Interviewer: The target is a DUF1492 domain-containing protein, or possibly one domain of it, and the binder is a 72-residue minibinder.

Target sequence: MIDYKRICIDELKCHSYKLRSLESLPEEIRRYNEQMDGIRSATSDATPVKGGGCGREDHLINAISRRDALSANLAVVKWQTSQVEKGLACLTGKQRRILELFYIRREYGYIQRLCQEFNESERQIYYDKDEALRRYALCRYGLTEL

Starting binder: SKSLILQSILLSPRRFGRDLKEHLDALSPAIKREILRQLAAGAKQYIKELESPEEKRRLARAVRDILRENFQ

Co-folded model of the target and the binder:
Amino acid sequence: MIDYKRICIDELKCHSYKLRSLESLPEEIRRYNEQMDGIRSATSDATPVKGGGCGREDHLINAISRRDALSANLAVVKWQTSQVEKGLACLTGKQRRILELFYIRREYGYIQRLCQEFNESERQIYYDKDEALRRYALCRYGLTEL
Amino acid sequence: SKSLILQSILLSPRRFGRDLKEHLDALSPAIKREILRQLAAGAKQYIKELESPEEKRRLARAVRDILRENFQ
């Protein structure tokens, strides 16, 4: 049985890694585009040699395939991060801050920091965290009853 | 990861399908095809890992519907 809290928690925990990959994937795709341009330039400089061009065509096909896979990955990661941000946008500033410290950017002493920041007990912070997860799930996944 | 996407489909298949279609319709046909290929491959693997026959059928149906709606 799928537990919505576990899915939401796992998604939030992965959010920081996905945001970092948005910074690196465009550079990786650009490197493949440059590699493909280099292969094409080398091919156009030389008269095609029978039998001698097979390795270069294989390199071009491989580069195209890897670039397309990375481009699909980038598009998926962009979509996933935008969906998380839409869910977070439904939250109050307090609720968003709680989920950020619990799951996205956890630091040592985060529970004590939240207790001090909001003048609440640990027990109340955990209650507020559960309510924040419920609201996130309703907005993120369109669930009607939780 | 790919399992997170597939778990999201199980949790809310109709909402996921509408949101994904909107996203895919904004992409080039080549990138859309690659995403759908990866979804199909990942679904085959993840369905084998599910223990519940009902969840297997639900996920298989949801993924089939998503693929059918986007390959037209």
């Amino acid at each position: 049985m799928i537990d919505y809290k576990r899915i939401c928690i796992d998604e939030l925990k992965c959010h920081s890694y996905k945001l970092r990959s948005l910074e690196s994937l465009p550079e990786e795709i650009r490197r493949y585009n440059e590699q493909m341009d280099g292969i094409r330039s080398a091919t156009s400089d030389a008269t095609p040699v029978k039998g001698g061009g097979c390795g270069r065509e294989d390199h071009l096909i491989n580069a195209i395939s890897r670039r397309d896979a990375l481009s699909a990955n980038l598009a998926v990661v962009k979509w996933q991060t935008s969906q998380v941000e839409k869910g977070l946008a439904c939250l109050t500033g307090k609720q968003r801050r709680i989920l950020e410290l619990f799951y996205i950017r956890r630091e040592y002493g985060y529970i004590q920091r939240l207790c001090q920041e909001f003048n609440e007990s640990e027990r109340q912070i955990y209650y507020d965290k559960d309510e924040a997860l419920r609201r996130y799930a309703l907005c993120r996944y369109g669930l009607t009853e939780l | 990861s790919k399992s997170l996407i597939l778990q999201s489909i199980l949790l809310s298949p109709r909402r996921f399908g509408r949101d994904l279609k909107e996203h895919l319709d904004a992409l080039s046909p080549a990138i859309k095809r690659e995403i759908l290929r990866q979804l199909a491959a990942g679904a085959k693997q993840y369905i084998k890992e599910l223990e519940s026959p009902e969840e297997k059928r639900r996920l298989a149906r949801a993924v089939r519907d998503i693929l059918r709606e986007n390959f037209q």

What is the site like?

Designer: It is mostly helical. The target offers nonpolar patches around Ile2 and Ile7, along Ala72, Ala75, Val76 and Trp79, and at Tyr141, with charges such as Asp10 and Glu11 alongside. All structures and binding effects here are predictions and may be mistaken.

Interviewer: The first binder mutant is L4F/L20V. Leu4 lies against the target's Asp10 and Glu11, and Leu20 against its Trp79. What happens?

Designer: It is predicted to bind far worse. Phe4 meets the target's Asp10 and Cys14, Val20 hardly reaches Trp79, and binder Ser8 loses its hydrogen bond to target Tyr141. Valine may be too short, or the ring may displace the first helix.

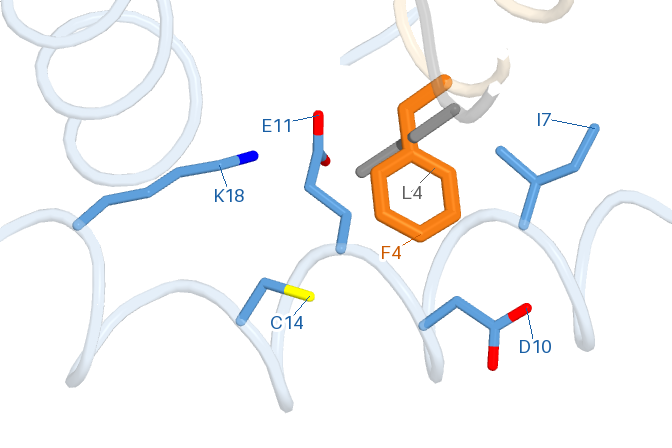
L4F near target Ile7, Asp10, Glu11, Cys14 and Lys18, with the old side chain gray, the new one orange and target residues blue. Only one of the repeated predictions is pictured each time, with dashes for its possible hydrogen bonds; the text goes by what most predictions agree on, which may be fewer bonds.

Interviewer: What about S1L/I31T? Ser1 grazes the target's Gln80, while Ile31, in the third helix, rests on its Ser71 and Ala72.

Designer: The modelled interface deteriorates. Leu1 finds target Val76, but Thr31 only skims the surface. A smaller, more polar residue probably covers this patch poorly, though either mutation could be responsible.

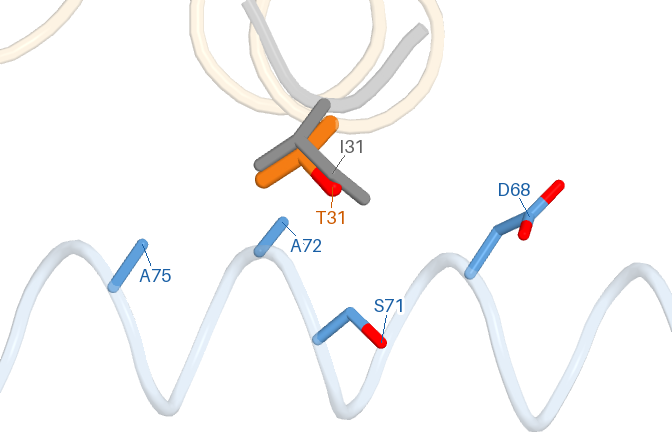
I31T with target Asp68, Ser71, Ala72 and Ala75.

Interviewer: In H23R/E34F, His23 starts out touching the target's Trp79 and hydrogen-bonding to its Ala75 backbone. Glu34 lies over its Ala69 and Ala72.

Designer: The calculation disfavors this pair. Arg23 keeps the tryptophan contact without the hydrogen bond, and Phe34 covers the same alanines. A charge may sit badly beside Trp79, or the ring may suit position 34 poorly.

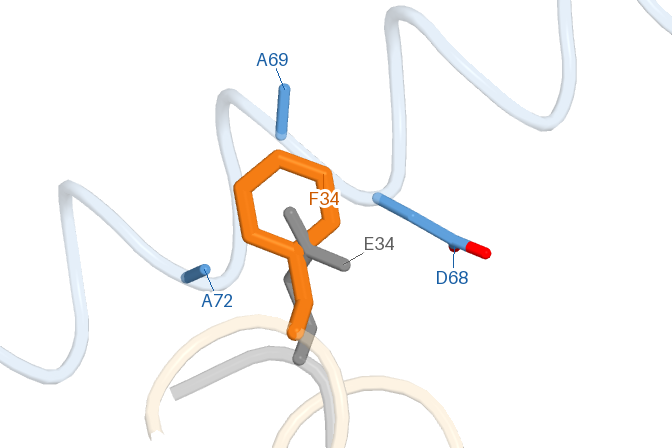
E34F with target Asp68, Ala69 and Ala72.

Interviewer: And S1F/L11F? Ser1 has only that glancing contact, while Leu11 nestles among the target's Ile2, Tyr4, Ile7, Tyr141 and Leu143.

Designer: Predicted affinity is much lower. Phe1 reaches target Val76 and Phe11 keeps the same neighbors, but binder Ser8 and Arg15 lose their hydrogen bonds to target Tyr141 and the Cys139 backbone. Extra bulk in the pocket plausibly pushes these partners apart, although Phe1 may contribute.

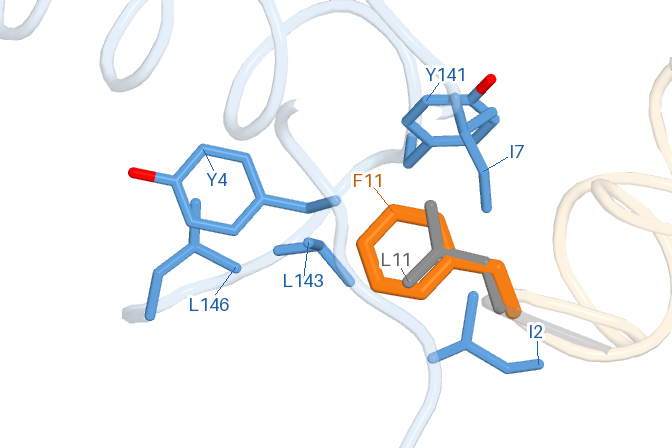
L11F among target Ile2, Tyr4, Ile7, Tyr141, Leu143 and Leu146.

Interviewer: How does L10Y/D19T fare? Leu10 touches the target's Ile2, and Asp19, in the second helix, brushes its Trp79 and Gln83.

Designer: The predicted effect is positive, making this the best design so far. Tyr10 stays on Ile2, while Thr19 settles against Trp79 and Gln83 and hydrogen-bonds to Trp79 through its own backbone. That closer fit may help, but the mutations share the credit.

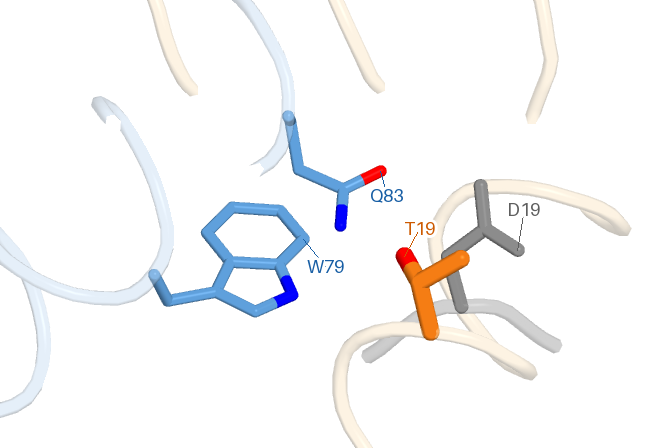
D19T with target Trp79 and Gln83.

Interviewer: On that design comes S12A. Ser12, in a loop, contacts the target's Tyr141 and hydrogen-bonds to its backbone.

Designer: The calculation strongly disfavors it and gives no reliable bound arrangement. Alanine lacks the hydroxyl, which might matter in this design, but there are no trustworthy contacts to check that against.

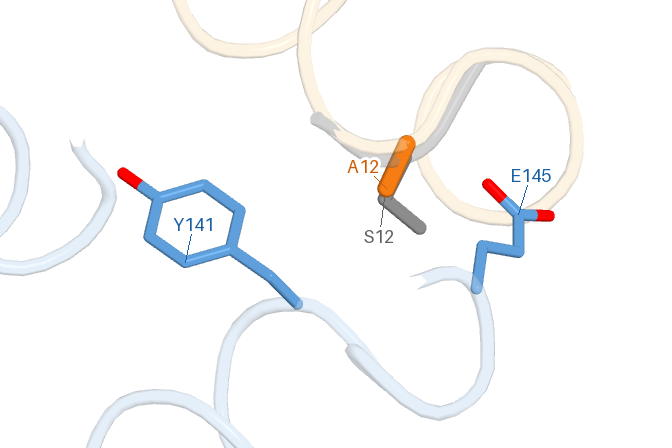
S12A with target Tyr141 and Glu145.

Interviewer: What of Y10L/L20F? Tyr10 sits on the target's Ile2 and Leu20 on its Trp79.

Designer: The modelled interface improves, and both mutations are carried forward. The restored Leu10 and the new Phe20 keep those partners. Binder Ile5 gains target Val76, while Thr19 loses its packing but retains its hydrogen bond. Phenylalanine plausibly gives the tryptophan a broader surface, though its effect is not isolated.

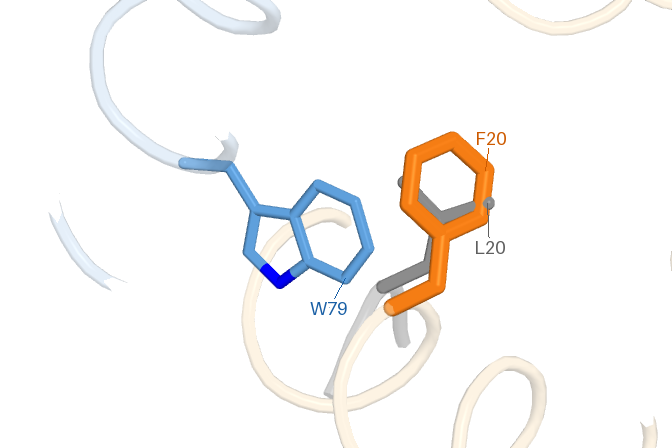
L20F with target Trp79.

Interviewer: Next is L4P/E34V. Leu4 now touches the target's Asp10, Glu11 and Cys14, and Glu34 spans its Ala69 and Ala72.

Designer: This mutant is predicted to bind worse. Pro4 gives up those contacts and just grazes target Lys18, while Val34 holds only Ala72. Both cover less surface, and proline may also disturb the first helix.

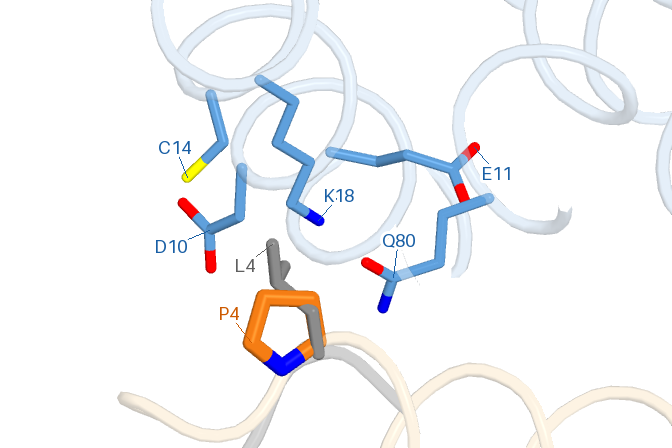
L4P with target Asp10, Glu11, Cys14, Lys18 and Gln80.

Interviewer: And Q7R/T19D? Gln7 leans on the target's Ile7, and Thr19 has its backbone bond to Trp79.

Designer: Predicted affinity is about the same, so neither is kept. Both interactions survive, and Arg7 adds a salt bridge to target Asp10. Exposed charge pairs often gain little, because water already satisfies both partners.

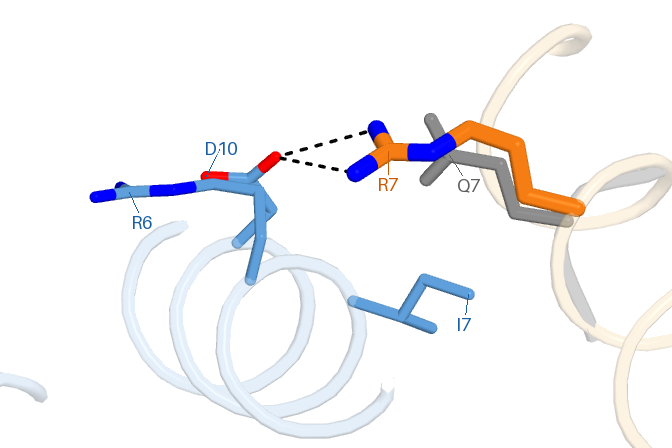
Q7R with target Arg6, Ile7 and Asp10.

Interviewer: What does H23M do? His23 contacts the target's Ala75 and Trp79 and hydrogen-bonds to the Ala75 backbone.

Designer: It is favored by the calculation and becomes the best design so far. Met23 lies on Trp79 and forgoes the hydrogen bond. Binder Thr19 regains its packing on Trp79 and Gln83, while Ile5 leaves target Val76. A flexible, uncharged side chain seems to suit the tryptophan, which also fits the earlier arginine result.

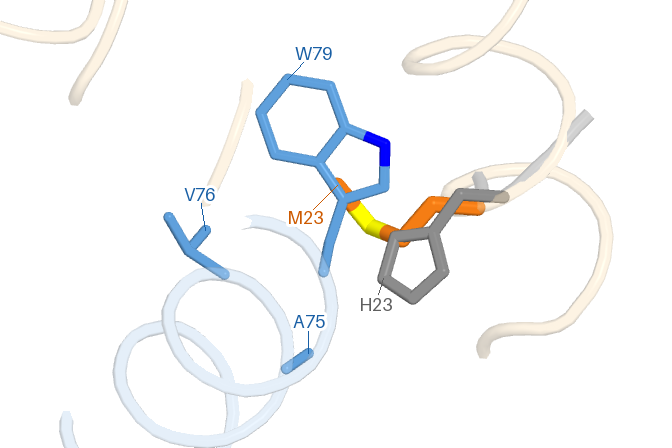
H23M with target Ala75, Val76 and Trp79.

Interviewer: Consider S12D/F20L. Ser12 bonds to the target's Tyr141 backbone, and Phe20 rests on its Trp79.

Designer: The predicted effect is strongly negative. Leu20 still touches Trp79, but Asp12 loses the bond and nearly all contact with Tyr141, and binder Ser8 stops packing there. A carboxylate probably fits this spot badly, and losing the ring at 20 may add to the cost.

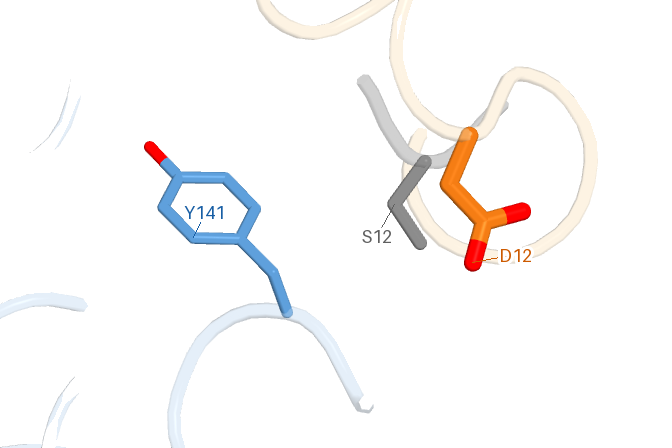
S12D with target Tyr141.

Interviewer: What about K2R? Lys2, in the first helix, has no lasting contact with the target.

Designer: The predicted effect is neutral. Arg2 makes none either, as one might expect when one positive charge replaces another outside the interface.

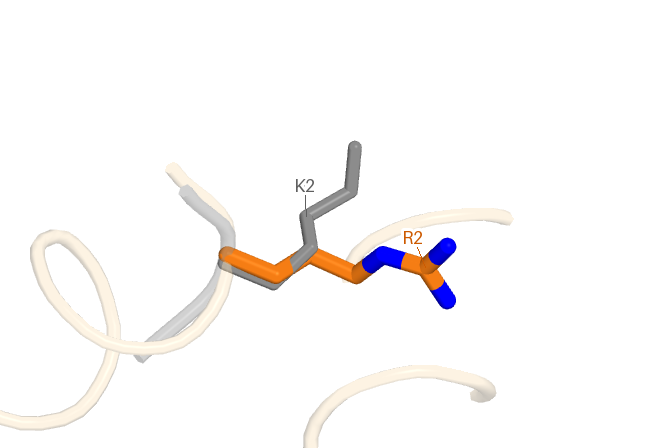
K2R, with no target residue close enough to show.

Interviewer: And F16Y? Phe16, in the second helix, presses against the target's Trp79.

Designer: Predicted affinity is lower. Tyr16 stays on Trp79. Binder Ile5 and Arg58 pick up target Val76 and Ile2, while Leu4 loses target Glu11. The added hydroxyl may be awkward in nonpolar surroundings, but the contacts give no clear explanation.

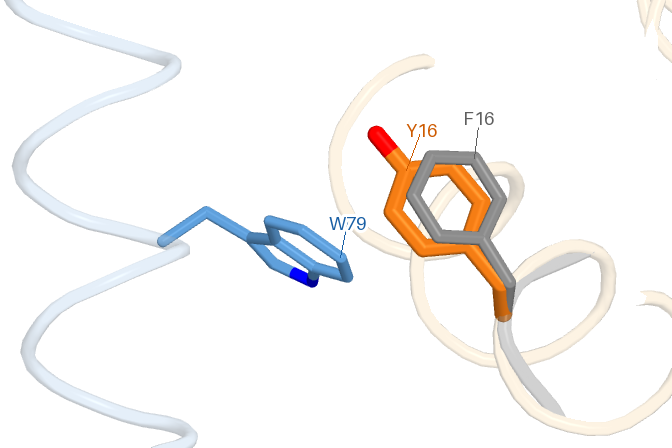
F16Y with target Trp79.

Interviewer: K2R/E55L pairs the noncontacting Lys2 with Glu55, in the fourth helix, which skims the target's Met1 and Ile2.

Designer: The calculation has no real preference. Arg2 stays clear and Leu55 makes contact with Ile2, perhaps too peripherally to matter.

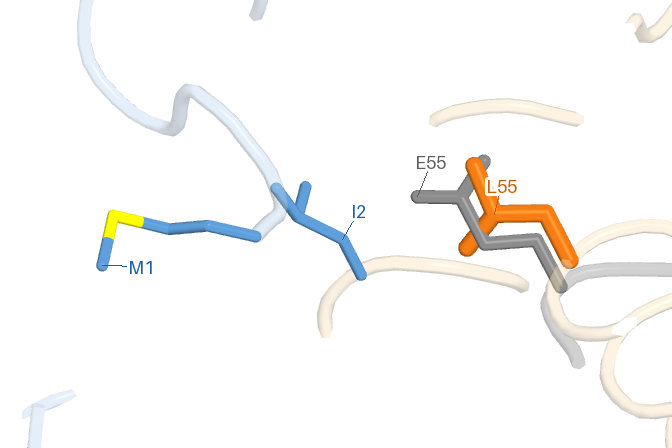
E55L with target Met1 and Ile2.

Interviewer: How about K2R/L6M? Neither Lys2 nor Leu6 consistently touches the target.

Designer: It is predicted to bind about as well. The replacements also stay off the target, and binder Ile5 loses target Gln80 at no apparent cost. Both swaps conserve the chemistry, which probably explains the tolerance.

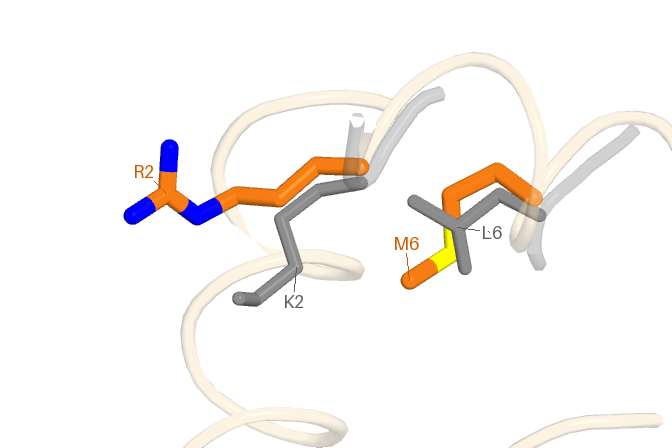
K2R and L6M, with no target residue close enough to show.

Interviewer: In T19D/I35V, Thr19 begins against the target's Trp79 and Gln83, and Ile35 against its Ala72 and Val76.

Designer: The modelled interface neither improves nor deteriorates appreciably. Asp19 keeps the backbone bond and packing at Trp79 and hydrogen-bonds to Gln83. Val35 retains isoleucine's partners, so a slightly smaller nonpolar residue seems adequate.

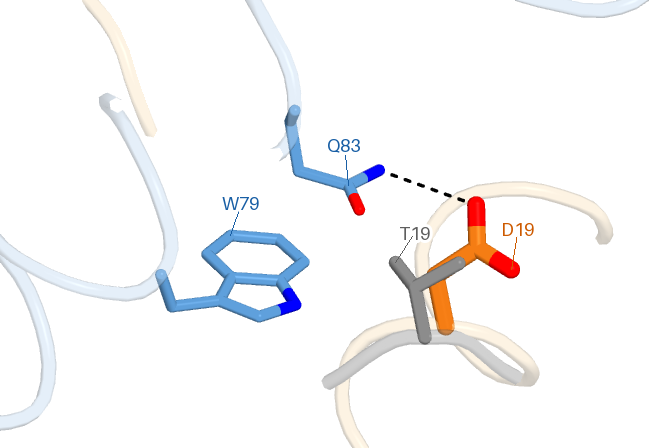
T19D with target Trp79 and Gln83.

Interviewer: And K2R/T19D, with Lys2 again free of the target and Thr19 on its Trp79 and Gln83?

Designer: Predicted affinity hardly moves. Arg2 contacts nothing on the target, and here Asp19 only brushes those residues, without the backbone bond. The contacts at 19 therefore look dispensable in this design.

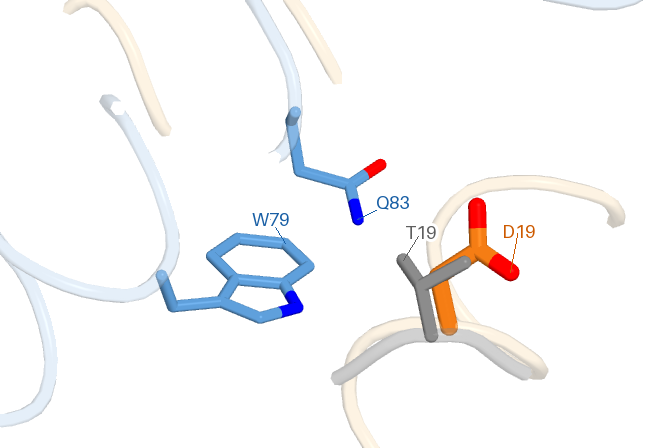
T19D beside target Trp79 and Gln83.

Interviewer: What about S12A/T19D? Ser12 bonds to the target's Tyr141 backbone, and Thr19 holds its Trp79 and Gln83.

Designer: The predicted effect is roughly neutral. Ala12 touches Tyr141 without the hydrogen bond, and Asp19 keeps its packing and backbone bond at Trp79. So the serine hydroxyl is not always needed. Phe20 and Met23, absent from the earlier S12A mutant, may steady the complex, but that is an inference, and position 19 differs too.

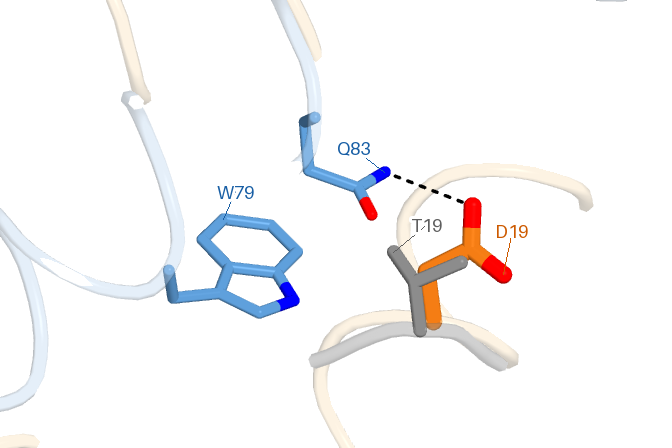
T19D shown against target Trp79 and Gln83.

Interviewer: Which design is best overall?

Designer: The one carrying D19T/L20F/H23M. It is predicted to bind far better than the start, and its interface is modelled with confidence.

Final binder: SKSLILQSILLSPRRFGRTFKEMLDALSPAIKREILRQLAAGAKQYIKELESPEEKRRLARAVRDILRENFQ

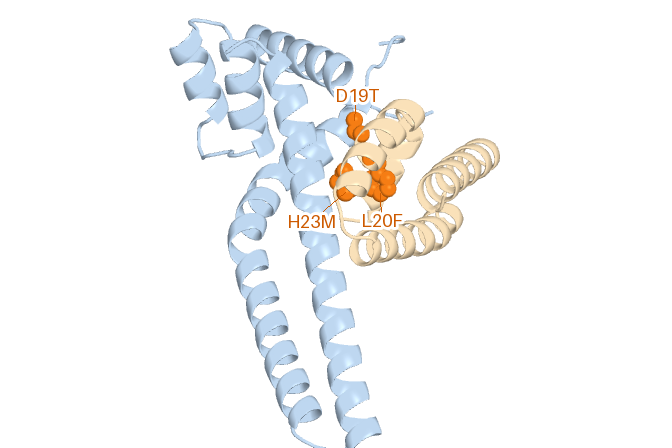
The whole final complex, with the target pale blue, the binder pale orange and the side chains that differ from the start as orange spheres.

Interviewer: What does this target want from a binder?

Designer: The predictions favor nonpolar cover for the target's Trp79, supplied by binder Phe16, Phe20 and Met23. Methionine at 23 has the clearest support, while position 19 accepts threonine or aspartate. Around target Tyr141, they favor binder Leu11 in the pocket, hydrogen bonds from Ser8 and Arg15, and a small, uncharged residue at 12, with serine the safer choice. Binder Leu4 covers target Asp10, Glu11 and Cys14, while Ile31, Glu34 and isoleucine or valine at 35 cover the stretch around target Ala72.

The predictions argue against tyrosine at binder position 16. From paired mutations, and so less certainly, they also discourage phenylalanine or proline at 4, phenylalanine at 11, aspartate at 12, smaller residues at 20, arginine at 23, threonine at 31, and phenylalanine or valine at 34. Added contacts from positions 7 and 55 bring no evident predicted gain.